Client: My target is a thioredoxin-like fold domain-containing protein from Micrococcales: MRTPATSPSARITVLSAPACHFCEDADAAIEAIGQDFAIEVEHLAIESPEGARLVAEHRPAMTPLVLVDGEFFSAGRLPRRKMIRMLSRRASDAETLALMNGVHRGQ

The starting minibinder is: MKEYVEIIKKILESYGKNVKVFIDDDVVIFEFDFNGIKVYVSPEEDIDINILQKQIQERLKEVEKGNGYFQILLKQ

Computed backbone of the complex, before any changes:
């Protein structure tokens, strides 16, 4: 059972187009990653009002557009190792902060 | 460096024009113009070099049929 501590989790936004193999690949990758990391995932369609706004803002060259906490992460096929490294670093930082504040569940 | 990058570029150049390569960490994506359509090709990390030409040919035939998929994942 993966239980996030009181530290923040990553919020991942995936902006997808129809008939998009890289989008399907990203969905599978993020689902697998979510088995090991506390993440919140929001899926948006490129044709939705918010999706259109994000396209205008980030102007991605390819779909899917992936944001982490509202900031650009990737466009096109999701770099899985890059995302895992980012999430691993956050988990390590959160554990260190919890230890400093005495929230650590003693081992 | 990935040995397959030059192999795939060469194969795509035999089918189309303006091959560009984008790399983001462990992901490589090839963009090229195929019959007036912009197509994207990305191999999985452990792709078998010996099947690249046949797999690319088969995938591009599906693009010609107009099935709507212009992003191609090359898999083992």
């Amino acid at each position: 059972m993966r239980t996030p501590a009181t530290s923040p989790s990553a919020r991942i936004t995936v902006l997808s187009a129809p008939a998009c193999h890289f989008c399907e690949d990203a969905d599978a990758a993020i689902e697998a990653i979510g088995q090991d990391f506390a993440i919140e995932v929001e899926h948006l369609a490129i044709e939705s009002p918010e999706g259109a706004r994000l396209v205008a803002e980030h102007r991605p060259a390819m779909t899917p557009l992936v944001l982490v906490d509202g900031e650009f992460f990737s466009a096109g096929r999701l770099p899985r190792r890059k995302m895992i490294r980012m999430l691993s670093r956050r988990a390590s930082d959160a554990e260190t902060l919890a230890l400093m504040n005495g929230v650590h569940r003693g081992q | 460096m990935k040995e397959y990058v030059e192999i795939i570029k060469k194969i795509l150049e035999s089918y189309g024009k303006n091959v560009k390569v984008f790399i983001d960490d462990d992901v490589v994506i090839f963009e090229f113009d195929f019959n007036g359509i912009k197509v994207y090709v990305s191999p999985e990390e452990d792709i078998d070099i010996n099947i690249l030409q046949k797999q690319i040919q088969e995938r591009l035939k599906e693009v010609e049929k107009g099935n709507g998929y212009f992003q191609i994942l090359l898999k083992q």

Where do they meet?

Consultant: The binder's strands cover a patch around target Phe22, Met62 and Arg77, while acidic binder residues face the basic helix carrying target Arg81, Lys82 and Arg85. Nothing here comes from an assay; all structures and effects on binding are a model's predictions. Each mutant is compared with the parent, the best design so far.

Client: What does D24Y do on the binder's first strand?

Consultant: It underperforms badly in silico. Binder Asp24 lies against target Pro79 and forms a salt bridge with Lys82. With the bulky, uncharged tyrosine, the binder docks differently, and this residue meets target Pro49, Ala52 and the Glu47 backbone instead.

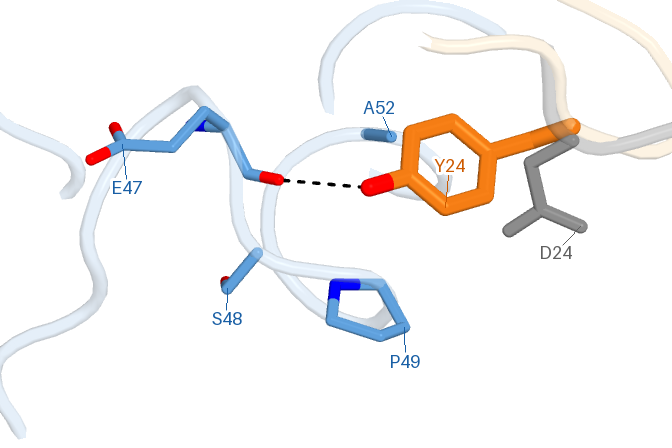
D24Y, with the old binder overlaid on the new pose, shows the old side chain in gray, the new in orange, and target Glu47, Ser48, Pro49 and Ala52 in blue. Dashes in these pictures mark polar contacts in a single prediction; the discussion ignores those that don't recur across predictions.

Client: And E44D, in the loop after the third strand?

Consultant: It is predicted to be beneficial, and this mutant becomes the parent. Binder Glu44 sits near the like charge of target Asp25, whereas the shorter aspartate pairs with target Arg77, plausibly turning repulsion into attraction. Binder Asp26 also trades its salt bridge to target Arg81 for contact with Pro79 and hydrogen bonds to the Arg80 and Arg81 backbone.

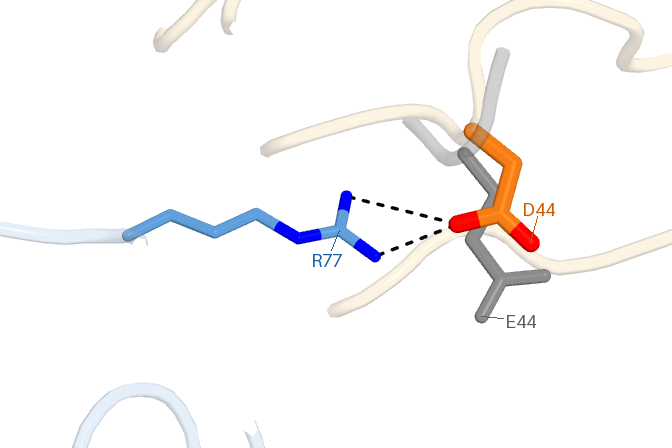
E44D is shown with target Arg77.

Client: What about I29T, on the second strand?

Consultant: This mutant outperforms the parent in silico, so I29T+E44D carries forward. Isoleucine touches target Phe22, Met62, Gly76 and Arg77; the smaller, more polar threonine keeps only Phe22. The binder's own Phe22 leaves target Met62, while binder Lys75 gains a salt bridge to target Asp25. That bridge may offset the lost packing, though the contacts don't clearly explain the gain.

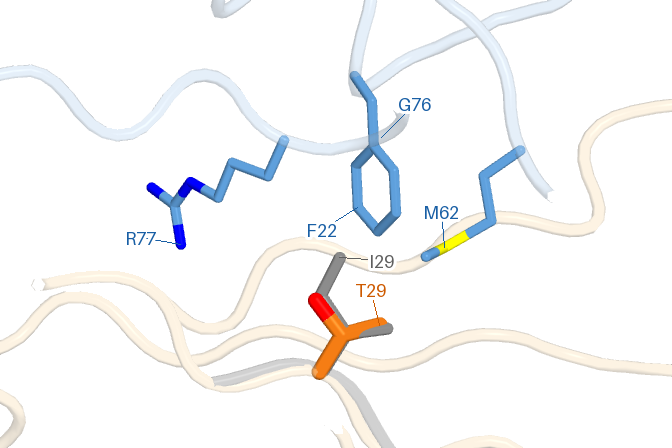
I29T appears with target Phe22, Met62, Gly76 and Arg77.

Client: How does P43T fare, on the third strand?

Consultant: It is far less likely to bind, by the model. The proline's backbone hydrogen bond to target Arg77 disappears, and binder Asp26 loses its hold on target Pro79 and the Arg80 and Arg81 backbone. Proline's rigid ring may set a local shape that supports both regions.

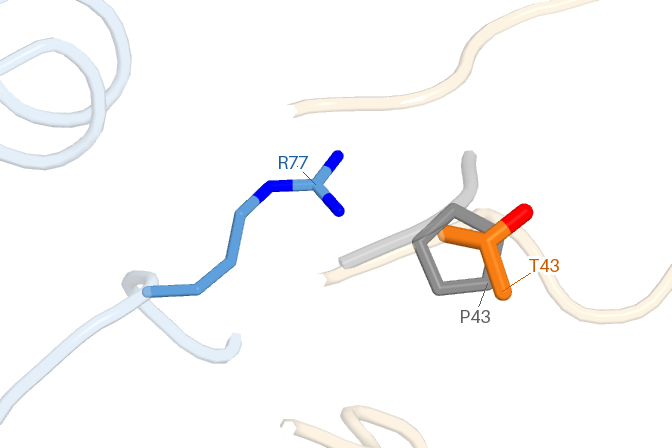
P43T is drawn beside target Arg77.

Client: And D26F, in the loop between the first two strands?

Consultant: It is predicted to be neutral, so the parent stays. Phenylalanine still rests on target Arg81 but cannot make aspartate's hydrogen bonds to the backbone of Arg80, Arg81 and Lys82. New contacts may compensate: binder Asp24 reaches target Pro79, and binder Tyr40 bonds to the target's Ala61 backbone.

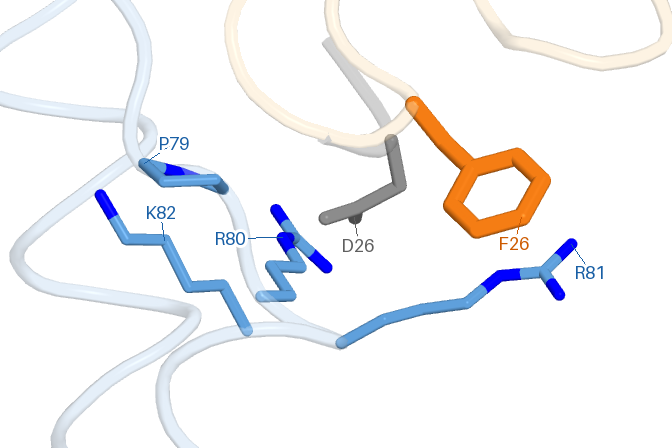
D26F is shown with target Pro79, Arg80, Arg81 and Lys82.

Client: What happens with S42W, on the third strand?

Consultant: The prediction is strongly deleterious. Binder Ser42 fits against target Phe22 and hydrogen-bonds to Arg77 through both backbone and side chain. Tryptophan is probably too large for that space, but the mutant has no reliable docked structure to inspect.

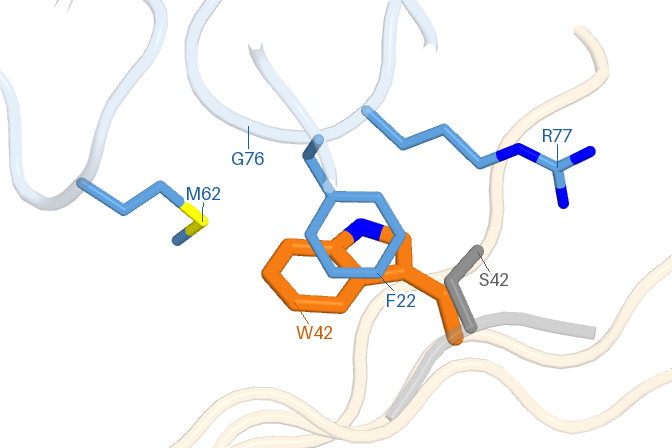
S42W appears with target Phe22, Met62, Gly76 and Arg77.

Client: And Q71R, on the fourth strand?

Consultant: It underperforms by a wide margin in silico. Binder Gln71 lies against target Phe22 and hydrogen-bonds to the backbone of His21, Phe22 and Thr63. Arginine only grazes that site, and binder Tyr69 and Leu73 lose contact with target His21. A long, charged side chain seems unable to replace the amide.

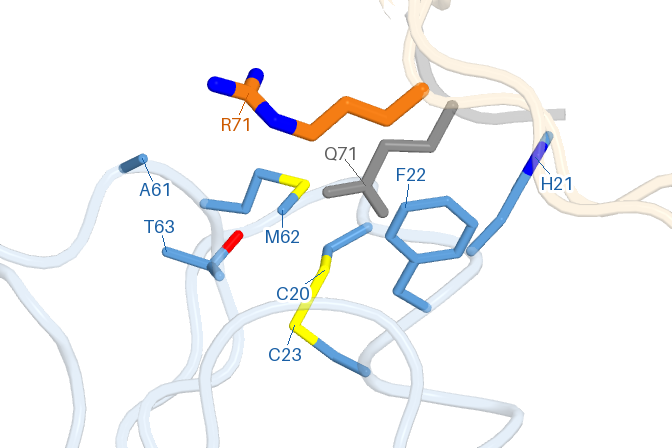
Q71R is drawn with target residues including His21, Phe22 and Thr63.

Client: How does Q71S compare with the parent?

Consultant: By the model, it is less likely to bind. Serine keeps the bonds to the target's His21 and Phe22 backbone but misses Thr63, presumably because it is too short to span the site.

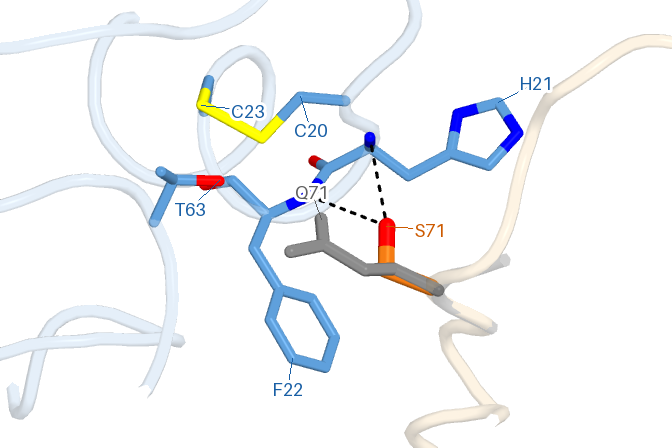
Q71S is shown with target Cys20, His21, Phe22, Cys23 and Thr63.

Client: What of Y69F, in the loop before the fourth strand?

Consultant: It is predicted to be deleterious. The ring still covers target Ala19 and His21, but removing the hydroxyl removes a hydrogen bond to target Glu24. That suggests the polar tip of tyrosine contributes here.

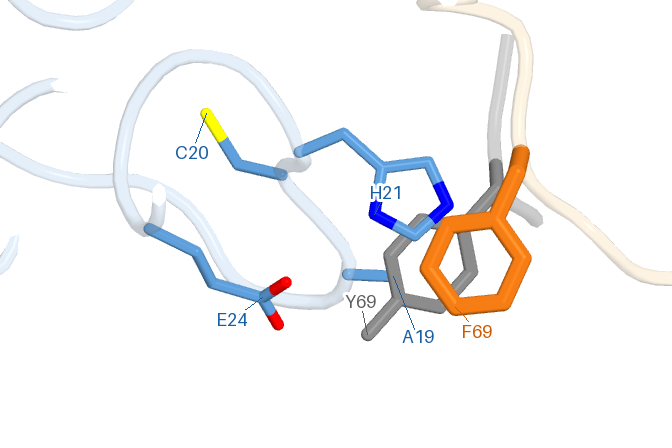
Y69F appears with target Ala19, Cys20, His21 and Glu24.

Client: And I72W, on the fourth strand?

Consultant: The model makes it much less likely to bind. Both residues hardly reach target Phe22, so direct contact doesn't explain it. Binder Pro43 loses its bond to target Arg77, and binder Asp26 its bonds to target Arg80 and Lys82, hinting that the added bulk shifts how the sheet sits.

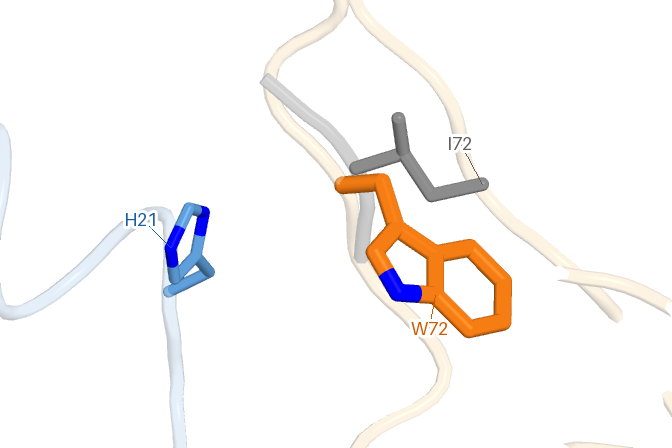
I72W is drawn with target His21.

Client: Back on the first strand, what does D24E do?

Consultant: It underperforms in silico. Glutamate keeps the salt bridge to target Lys82 and adds contact with Pro79, but binder Asp26 loses its bond to the target's Lys82 backbone. The extra length may nudge the neighbouring loop out of place.

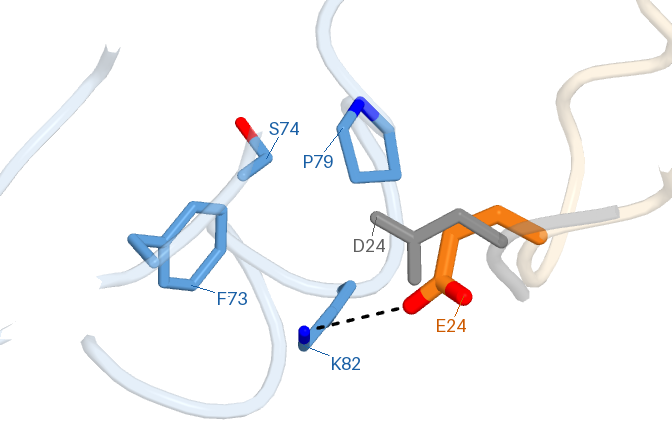
D24E is shown with target Phe73, Ser74, Pro79 and Lys82.

Client: And E45A, in the loop after the third strand?

Consultant: This mutation is predicted to be deleterious. Alanine gives up glutamate's salt bridge to target Arg81 and makes no lasting contact. Binder Asp26 also loses its bonds to the target's Arg80 and Arg81 backbone, so the charge pair may help seat both loops.

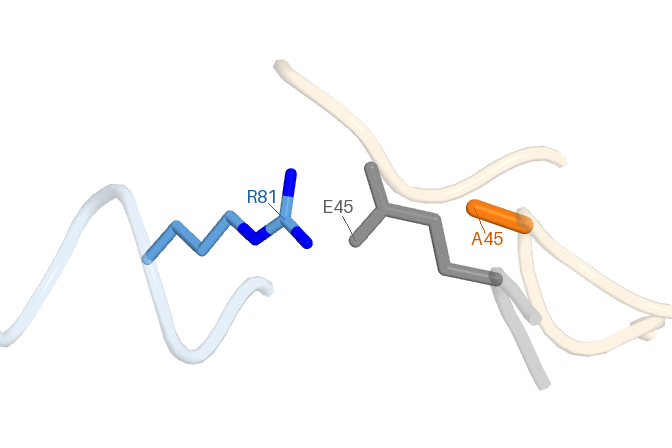
E45A appears beside target Arg81.

Client: What does P43K do on the third strand?

Consultant: It heavily underperforms the parent in silico. The backbone bond to target Arg77 goes, as do binder Asp26's bonds to target Arg80 and Arg81. A positive charge may be unwelcome near these arginines, but uncharged threonine shows the same losses, which points toward backbone shape.

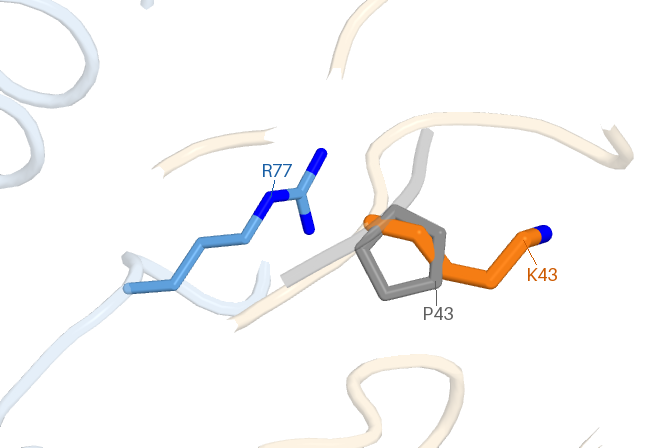
P43K is drawn with target Arg77.

Client: And P43M?

Consultant: It is less likely to bind than the parent, by the model. Methionine keeps the backbone bond to target Arg77, perhaps explaining its smaller penalty. However, binder Ser42 loses its own backbone bond to that arginine, and binder Asp26 loses those to target Arg80 and Lys82.

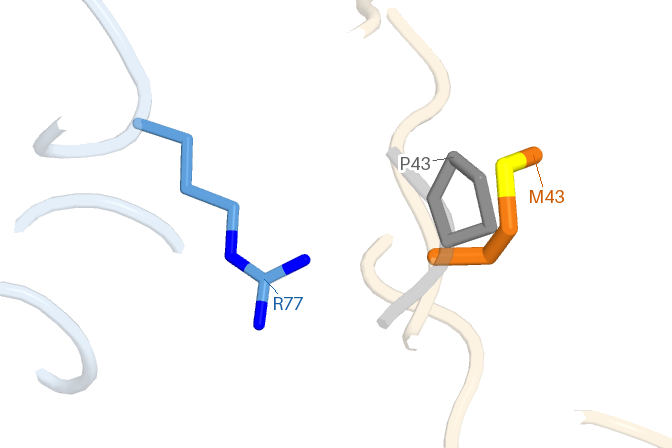
P43M is shown beside target Arg77.

Client: How about Y40I, earlier on that strand?

Consultant: It is predicted to be strongly deleterious. Isoleucine still touches target Phe22 and Met62, but binder Thr29 comes away from target Phe22, and binder Tyr69 from target Ala19. The flat aromatic ring probably supports the surrounding fit in a way a branched side chain cannot.

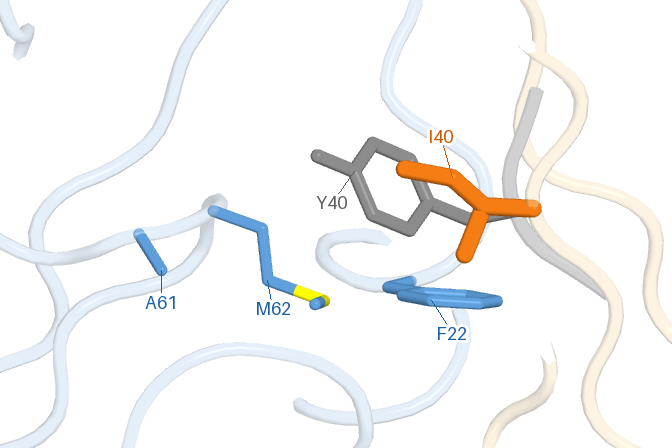
Y40I appears with target Phe22, Ala61 and Met62.

Client: What is the prediction for P43I?

Consultant: The mutant is far less likely to bind, by the model. As with threonine and lysine, the backbone bond to target Arg77 is lost, along with binder Asp26's bonds to target Arg80 and Arg81. Being hydrophobic and suited to strands is apparently not enough to replace proline.

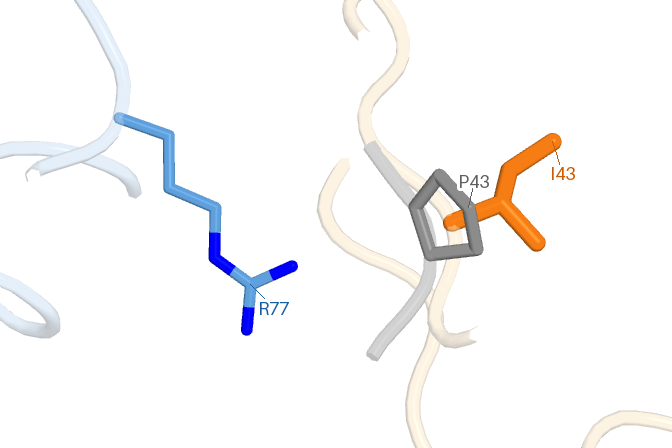
P43I is drawn beside target Arg77.

Client: And D24V, on the first strand?

Consultant: In silico, it underperforms. Valine cannot pair with target Lys82 and finds no stable partner. Binder Asp25 switches its salt bridge from target Arg85 to Lys82, and binder Asp26 loses target Pro79 and Arg80. Aspartate at position 24 seems to keep this acidic stretch aligned.

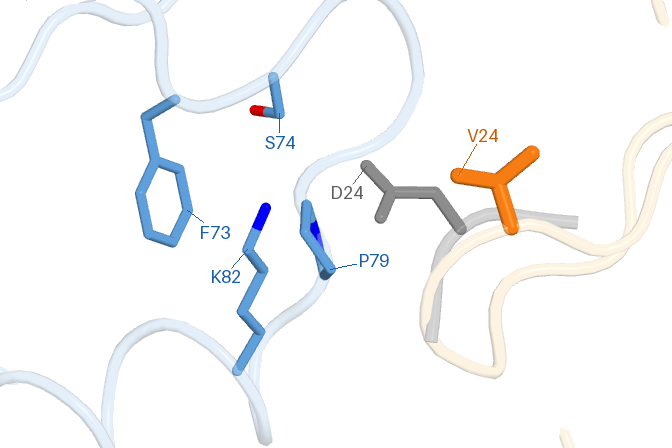
D24V is shown with target Phe73, Ser74, Pro79 and Lys82.

Client: What about Q71E, on the fourth strand?

Consultant: The model predicts a deleterious effect. Glutamate keeps the bonds to target His21 and Phe22 and touches Cys20, but loses Thr63, as serine does. Glutamine can donate a hydrogen bond as well as accept one, and the target's Thr63 backbone probably needs that donor.

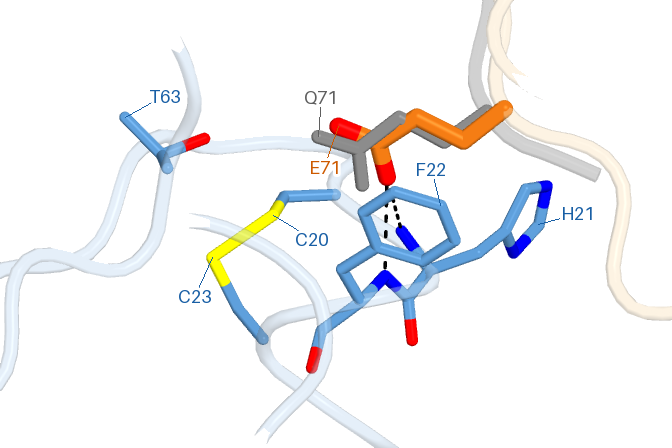
Q71E appears with target Cys20, His21, Phe22, Cys23 and Thr63.

Client: And D26E, in the loop after the first strand?

Consultant: It is predicted to be neutral and is not carried forward. Glutamate keeps the contacts with target Pro79, Arg80 and Arg81, dropping only the bond to the Lys82 backbone. Together with D26F, this suggests a tolerant position, so lost Asp26 bonds alone are unlikely to explain other mutants' penalties.

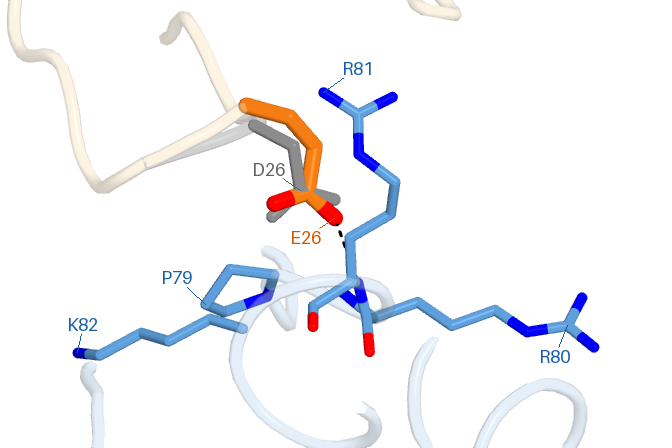
D26E is drawn with target Pro79, Arg80, Arg81 and Lys82.

Client: Which design is best overall?

Consultant: I29T+E44D, which far outperforms the starting design in silico and has a confidently predicted interface. Its sequence is: MKEYVEIIKKILESYGKNVKVFIDDDVVTFEFDFNGIKVYVSPDEDIDINILQKQIQERLKEVEKGNGYFQILLKQ

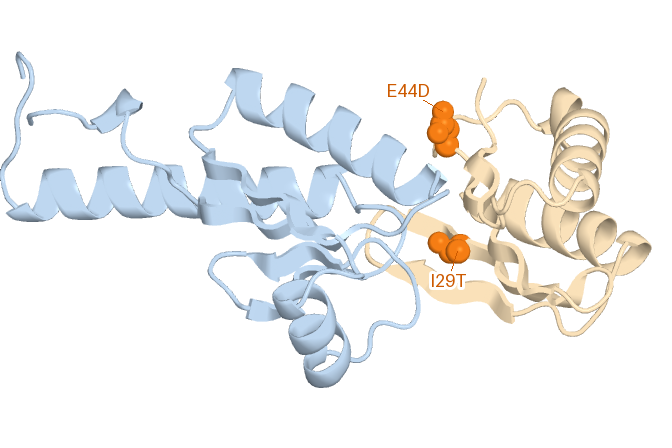
The final complex shows the target in pale blue and the binder in pale orange, with the I29T+E44D side chains as orange spheres.

Client: So what does this target want from a binder?

Consultant: The predictions favor a sheet fitted closely around target Phe22 and Arg77. On the binder, that means aromatic Tyr40 against target Phe22 and Met62, small polar Ser42 and rigid Pro43 bonding to target Arg77, the Gln71 amide spanning the target backbone, and the Tyr69 hydroxyl reaching target Glu24. Threonine is preferred to isoleucine at binder position 29.

They also favor acids of suitable length opposite the basic residues: binder Asp24 for target Lys82, Asp44 for target Arg77, and Glu45 for target Arg81. Binder position 26 is more forgiving. The model disfavors tryptophan's bulk at binder positions 42 and 72, every tested replacement of Pro43 or Gln71, lengthening Asp24, and removing the charge at 24 or 45.